Researcher: The binder covers a mostly helical surface of an HPt domain-containing protein from Photobacterium, where methionines, leucines and a valine lie among polar and charged side chains.

The target sequence is: MINYAAFSESMDNDEDMMSMIVELYSAEHGDDVARIKELYANNDMETLFQTVHSLKGVLLTLCEEQATMQLEAIEVLCKNGNKPAAPMIDQVLVEIEKVNQQVTTLPIAN

The starting minibinder, 73 residues long, is: GKRYRVEIEARDKSGNVVEVELTPEQQERLGRIAAINVDKDAAKDFIAEIWARFYNDDEEDPEVVSVTITELQ

Folding the sequences together gives this model.
């Protein structure tokens, strides 16, 4: 889940910038649960790697603390030519869904 | 914490690779994204997305060619 206090502090309480980052997450990554499920089911590990890498970058900027570690582990496996185990994918999707629910409740959300 | 300079190259309408001009405010904001991300390669992708969506006036979907993050003293 997003550590909102850390996110706000890291952005020097710049609410306009924080709103831009949250807006970009929703617009570009709001469907990533479905996208990751499909890529994994289709064994498209190259696109899965790219999707995970991009999502990790946004979540790190949001100061997210759980999905980011799991995305890193998945990314390392893909880079080494290894397919992540299905439970590892299922686990990160639970954390991403928590983020998606949290984003709708943030003080800067529209 | 550490401070960073962000440089962006994009392809202009003529197909030439040019360095994007960032305002001091844009530079500071993008530098904070670089500072918060322990994975600088992931930070570059997100910086490109922020710039393209919010700061690019010329094209709806510009081609970012590169992002460079440089640590400052």
């Amino acid at each position: 889940m997003i550590n909102y206090a850390a996110f706000s502090e890291s952005m020097d309480n710049d609410e306009d910038m924080m709103s831009m980052i949250v807006e970009l997450y929703s617009a570009e990554h709001g469907d990533d649960v479905a996208r990751i499920k499909e890529l994994y089911a289709n064994n498209d590990m190259e696109t899965l790697f790219q999707t995970v890498h991009s999502l990790k970058g946004v979540l790190l900027t949001l100061c997210e603390e759980q999905a980011t570690m799991q995305l890193e582990a998945i990314e390392v496996l893909c880079k080494n030519g290894n397919k992540p185990a299905a439970p590892m994918i299922d686990q990160v999707l639970v954390e991403i869904e928590k983020v998606n629910q949290q984003v709708t409740t943030l003080p800067i959300a529209n | 914490g550490k401070r960073y300079r962000v440089e962006i190259e994009a392809r202009d309408k003529s197909g030439n690779v040019v360095e994007v001009e960032l305002t001091p405010e844009q530079q500071e904001r993008l530098g904070r994204i670089a500072a918060i991300n322990v994975d600088k390669d992931a930070a570059k992708d997100f910086i490109a997305e922020i710039w393209a969506r919010f700061y690019n006036d010329d094209e709806e979907d510009p081609e970012v060619v590169s992002v460079t993050i440089t640590e400052l003293q």

Modeller: Every structure and outcome here is a prediction, with no measurement behind it. Each mutant is compared with the working design, meaning the best one up to that point.

Researcher: What does Ile33Leu do, in the binder's first helix?

Modeller: It is predicted to bind worse. Ile33 rests against target Met17 and Thr61, whereas leucine keeps only Met17. Binder Arg32 gains a salt bridge to target Asp14, but it and binder Asn37 and Asp39 all lose some packing. Since the two side chains are equal in size, shape probably matters here.

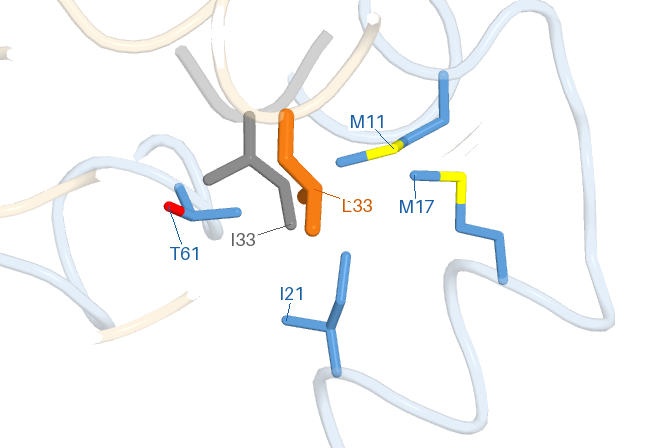
Ile33Leu, with the old side chain in gray, the new in orange, and target Met11, Met17, Ile21 and Thr61 in blue. Throughout, dashed lines are the polar contacts of just the one model drawn; the discussion ignores those that don't recur across predictions.

Researcher: And Arg29Gly, a turn earlier in that helix?

Modeller: That comes out behind in the prediction. Arg29 forms a salt bridge with target Asp14 and lies against target Met17. Glycine has no side chain for either job, and binder Ile33 also loses its contact with that methionine.

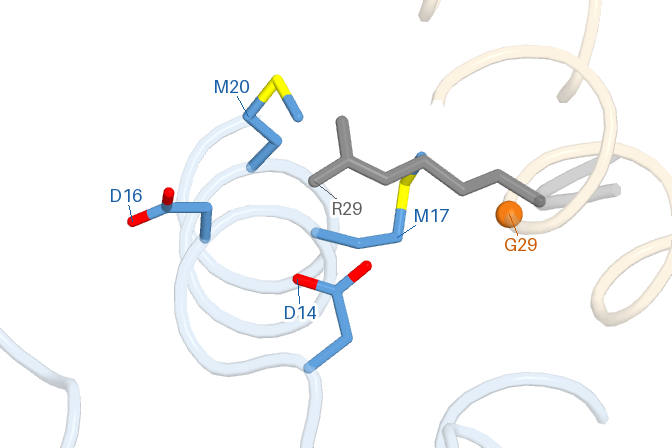
Arg29Gly beside target Asp14, Asp16, Met17 and Met20.

Researcher: How about Asp39Glu, in the loop between the binder's helices?

Modeller: The swap is expected to hurt. Glutamate preserves the salt bridge to target Lys56 but not the packing against it, and binder Asp45 loses its hydrogen bond to target His53. The charge is unchanged, so the extra length may fit poorly.

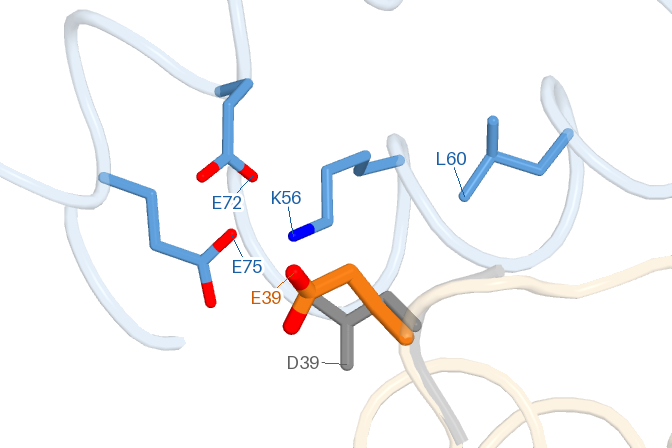
Asp39Glu with target Lys56, Leu60, Glu72 and Glu75.

Researcher: What happens with Ile36Val, in the first helix?

Modeller: It gives a predicted gain and enters the working design. Isoleucine touches target Ser10, Met11, Thr61 and Cys63, and valine keeps all but Cys63. The smaller branched side chain may sit more comfortably, though no new contact accounts for the gain.

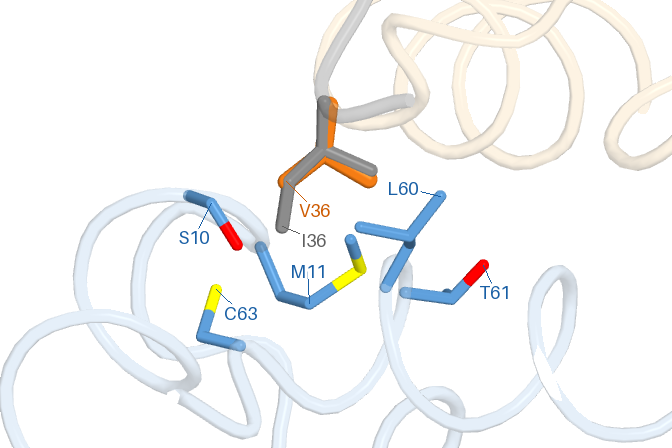
Ile36Val among target Ser10, Met11, Thr61 and Cys63.

Researcher: Take Asp39Met/Asp41Ala/Phe46Tyr, spanning the loop and second helix.

Modeller: This mutant is predicted to bind far worse. Met39 lies against target His53 and Lys56 but gives up the salt bridge to the lysine. Ala41 loses only a glancing contact with target His53. Tyr46 hydrogen-bonds to the backbone of target Ser54 and Val58, while losing phenylalanine's contacts with target Ile21 and Thr61. The missing charge pair or the cost of burying a hydroxyl could be responsible, but the swaps cannot be separated.

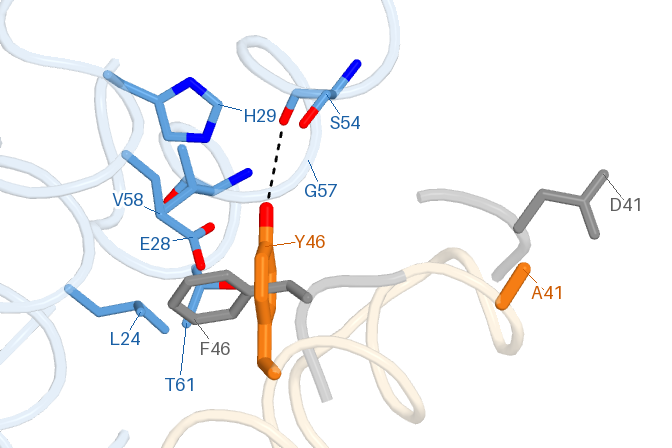
Phe46Tyr and Asp41Ala, with target residues including Leu24, Ser54, Gly57 and Val58.

Researcher: What about Arg29Glu?

Modeller: The predicted loss is large. Glutamate still touches target Met17, but puts a negative charge beside target Asp14, probably turning attraction into repulsion. Farther away, binder Arg53 loses its salt bridge to target Glu23.

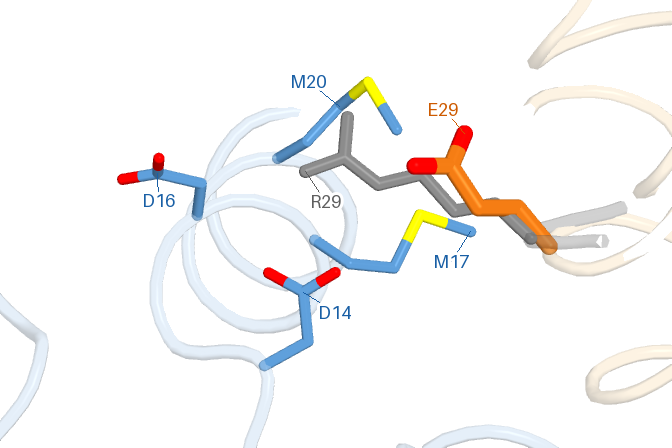
Arg29Glu near target Asp14, Asp16 and Met17.

Researcher: How does Ile50Val fare, in the second helix?

Modeller: It comes out ahead in the prediction and joins Val36 in the working design. Isoleucine leans on target Ile21 and Leu24, while valine only grazes Leu24. The contacts do not explain this gain.

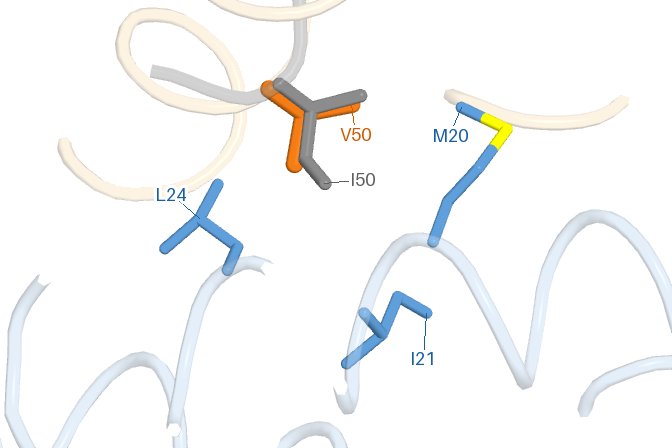
Ile50Val opposite target Met20, Ile21 and Leu24.

Researcher: And Leu30Phe/Phe46Val/Phe54Tyr, across both helices?

Modeller: That mutant is predicted to bind better, so all three swaps carry forward. Tyr54 keeps phenylalanine's contacts with target Met20 and Glu23, loses Leu24, and adds hydrogen bonds to Glu23 and the Met20 backbone. Val46 covers just target Gly57 and Val58, giving up Ile21, Leu24 and Thr61. Leu30 only brushes target Met17, and Phe30 has no lasting contact. Binder Arg53 also loses its salt bridge to target Glu23. The new hydrogen bonds are plausible contributors, but no single swap can take the credit.

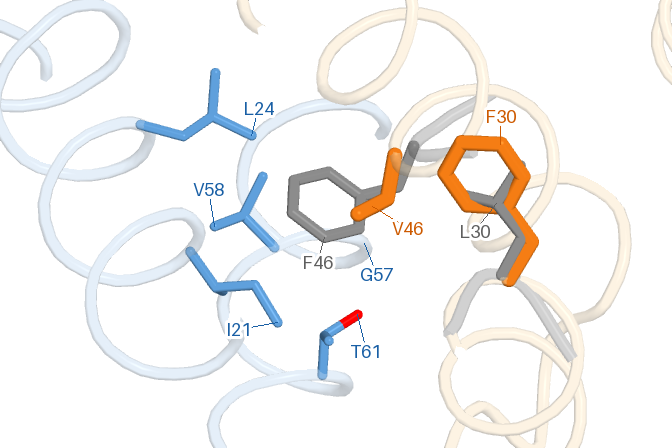
Phe46Val and Leu30Phe, with target Ile21, Leu24, Gly57, Val58 and Thr61.

Researcher: What follows from Val46His?

Modeller: The prediction is about level, and Val46 stays. Histidine retains target Gly57 and Val58 and reaches Thr61, while binder Glu49 gains hydrogen bonds to target His29 and Ser54. Taking a polar ring out of water may offset those additions.

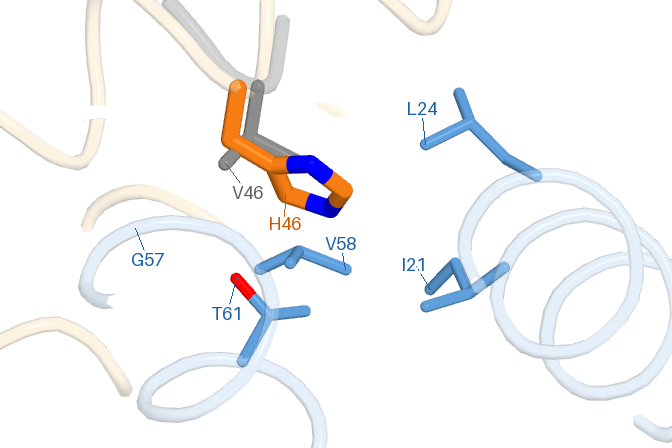
Val46His by target Gly57, Val58 and Thr61.

Researcher: What does Tyr54His do, in the second helix?

Modeller: Predicted binding is essentially unchanged. Histidine stays against target Met20 but loses the hydrogen bonds and the contact with target Glu23. Binder Tyr55 now touches that methionine too, which may compensate.

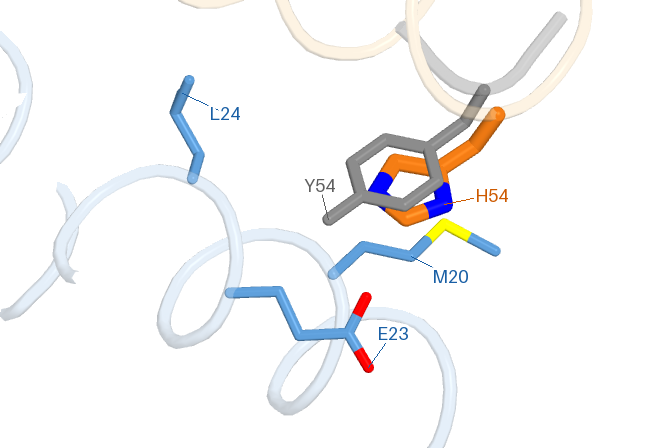
Tyr54His with target Met20, Glu23 and Leu24.

Researcher: And Tyr54Phe, restoring the starting residue?

Modeller: It roughly ties in the prediction, so Tyr54 remains. The ring still meets target Met20 and Glu23 without hydrogen bonds, and binder Arg29 and Tyr55 pick up contacts with that methionine. This suggests the hydroxyl is not the main source of the triple mutant's gain.

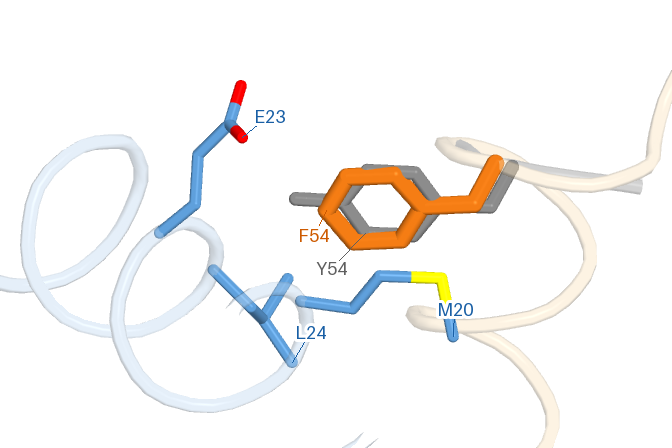
Tyr54Phe alongside target Met20, Glu23 and Leu24.

Researcher: How does Arg29Gly behave in the current working design?

Modeller: It is inferior by the score, as before. The salt bridge to target Asp14 vanishes, and glycine scarcely reaches target Met17. Binder Phe30 takes over from Ile33 against that methionine, apparently without making up for the arginine.

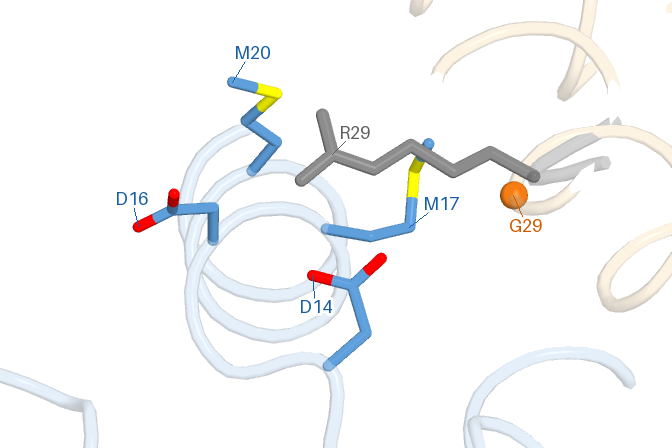
Arg29Gly with target Asp14, Met17 and Met20.

Researcher: What about Glu49Asn, in the second helix?

Modeller: It makes little predicted difference and is not kept. Both side chains touch target Leu24. Asparagine adds a hydrogen bond to target Glu28, but binder Arg53 loses its salt bridge to the same residue, so the effects may cancel.

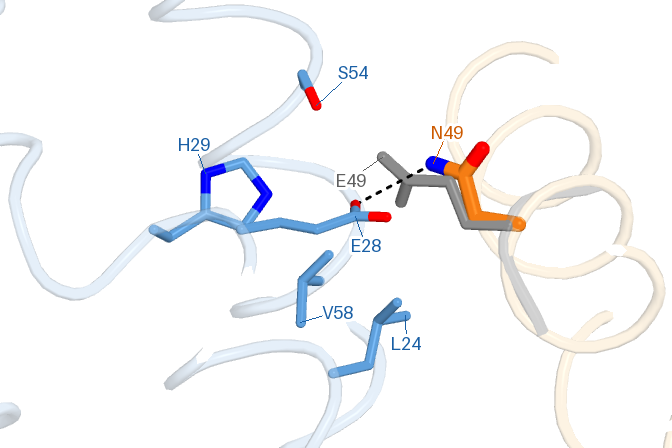
Glu49Asn near target Leu24, Glu28 and His29.

Researcher: Consider Arg29Ser/Val36Asn/Asn37Ile, in the first helix and loop.

Modeller: It comes out far behind in the prediction. Ser29 keeps target Met17 but offers target Asp14 a hydrogen bond in place of a salt bridge. Asn36 hydrogen-bonds to the backbone of target Ser10 and loses valine's contacts with target Met11 and Thr61. Ile37 touches target Leu60 and Thr61 without asparagine's hydrogen bond to the threonine. Binder Arg32 also switches its salt bridge from target Asp12 to Asp14. Any of these swaps could contribute to the loss.

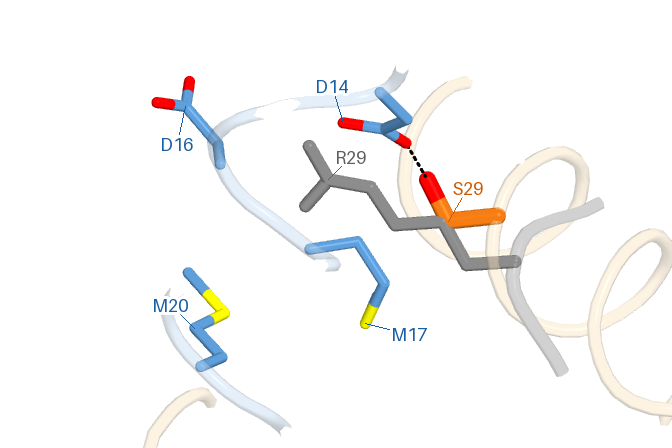
Arg29Ser beside target Asp14, Asp16 and Met17.

Researcher: What is the result for Arg29Val/Asn37Val/Asp39Glu?

Modeller: A large predicted loss. Val29 touches target Met17 and Met20 but cannot pair with Asp14. Val37 sits against target Leu60 and Thr61, again without the hydrogen bond, while Glu39 retains the salt bridge to target Lys56. Binder Ile33 also loses target Met17 and Thr61. Asp39Glu alone is unfavorable in the starting design, so the blame may well be shared.

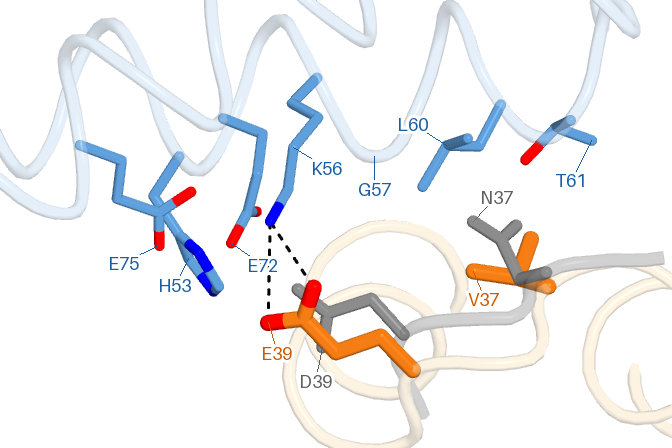
Asp39Glu and Asn37Val, with target residues including Lys56, Leu60, Thr61 and Glu72.

Researcher: And Arg29Gly/Val38Pro/Val50Leu, covering both helices and the loop?

Modeller: Together they are expected to hurt. Gly29 forfeits the salt bridge to target Asp14, Pro38 keeps valine's contact with target Leu60, and Leu50 extends to target Met20, Ile21 and Leu24. Arg29Gly alone gives a similar outcome, leaving the effects of the other swaps unclear.

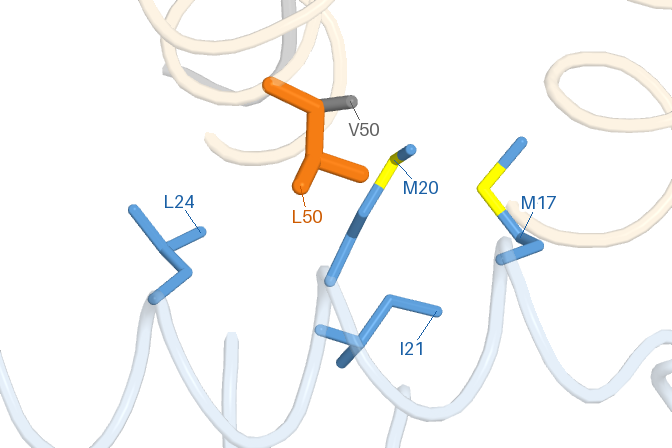
Val50Leu facing target Met17, Met20, Ile21 and Leu24.

Researcher: How does Arg29Thr compare?

Modeller: It is predicted to bind worse. Threonine maintains contact with target Met17 but has no charge for target Asp14. Binder Ile33 and Val36 also lose touch with target Met17 and Met11, respectively. As with the other replacements here, the missing salt bridge is a likely cause.

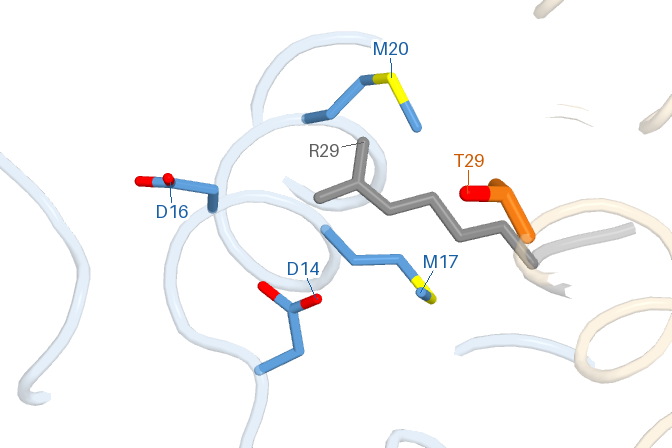
Arg29Thr next to target Asp14, Met17 and Met20.

Researcher: What does Arg53Met do, in the second helix?

Modeller: The prediction hardly moves, and Arg53 stays. Methionine exchanges the salt bridge to target Glu28 for packing against target Leu24 and Glu28, so this charge pair appears replaceable.

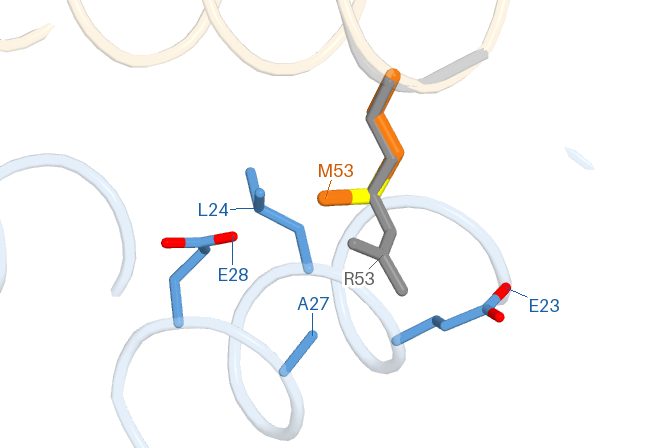
Arg53Met with target Glu23, Leu24, Ala27 and Glu28.

Researcher: Which design is best overall?

Modeller: The one carrying Leu30Phe/Ile36Val/Phe46Val/Ile50Val/Phe54Tyr. It is predicted to bind far better than the starting design, and its interface is modelled with confidence.

Its sequence is: GKRYRVEIEARDKSGNVVEVELTPEQQERFGRIAAVNVDKDAAKDVIAEVWARYYNDDEEDPEVVSVTITELQ

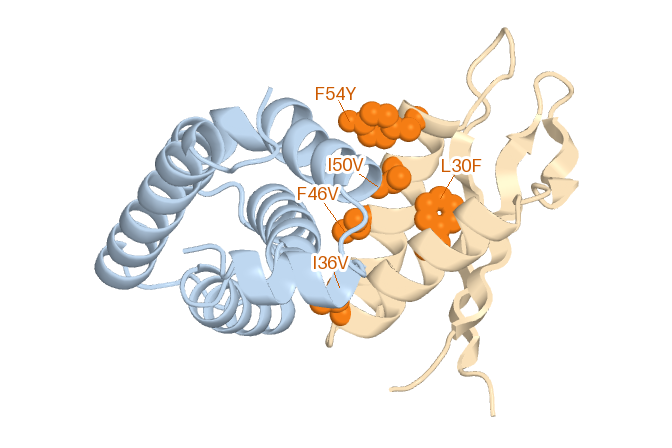
The whole final complex, with the target in pale blue, the binder in pale orange, and side chains that differ from the start as orange spheres.

Researcher: So what does this target want from a binder?

Modeller: The predictions most clearly favor arginine at binder position 29, long enough to lie against target Met17 and positively charged to pair with target Asp14. They also prefer isoleucine to leucine at 33 and valine to isoleucine at 36, where branched hydrophobic side chains meet the target's methionines and Thr61. In the binder's loop, the short acidic Asp39 suits target Lys56. Binder Asn37 hydrogen-bonds to target Thr61, although the evidence for its value comes only from combined swaps. Binder Arg32 and Asp45 add polar contacts with target Asp12 and His53, but neither is varied.

The second helix appears more tolerant. Valine or histidine serves at 46, valine is preferred to isoleucine at 50, and tyrosine, phenylalanine or histidine at 54 can cover target Met20. Binder positions 49 and 53 each accept an uncharged replacement.

The predictions argue against shortening binder Arg29, especially against making it acidic, and against lengthening binder Asp39 to glutamate. They do not reliably reward extra contacts, and instead favor matched charges at target Asp14 and Lys56 with modestly sized hydrophobic side chains between them.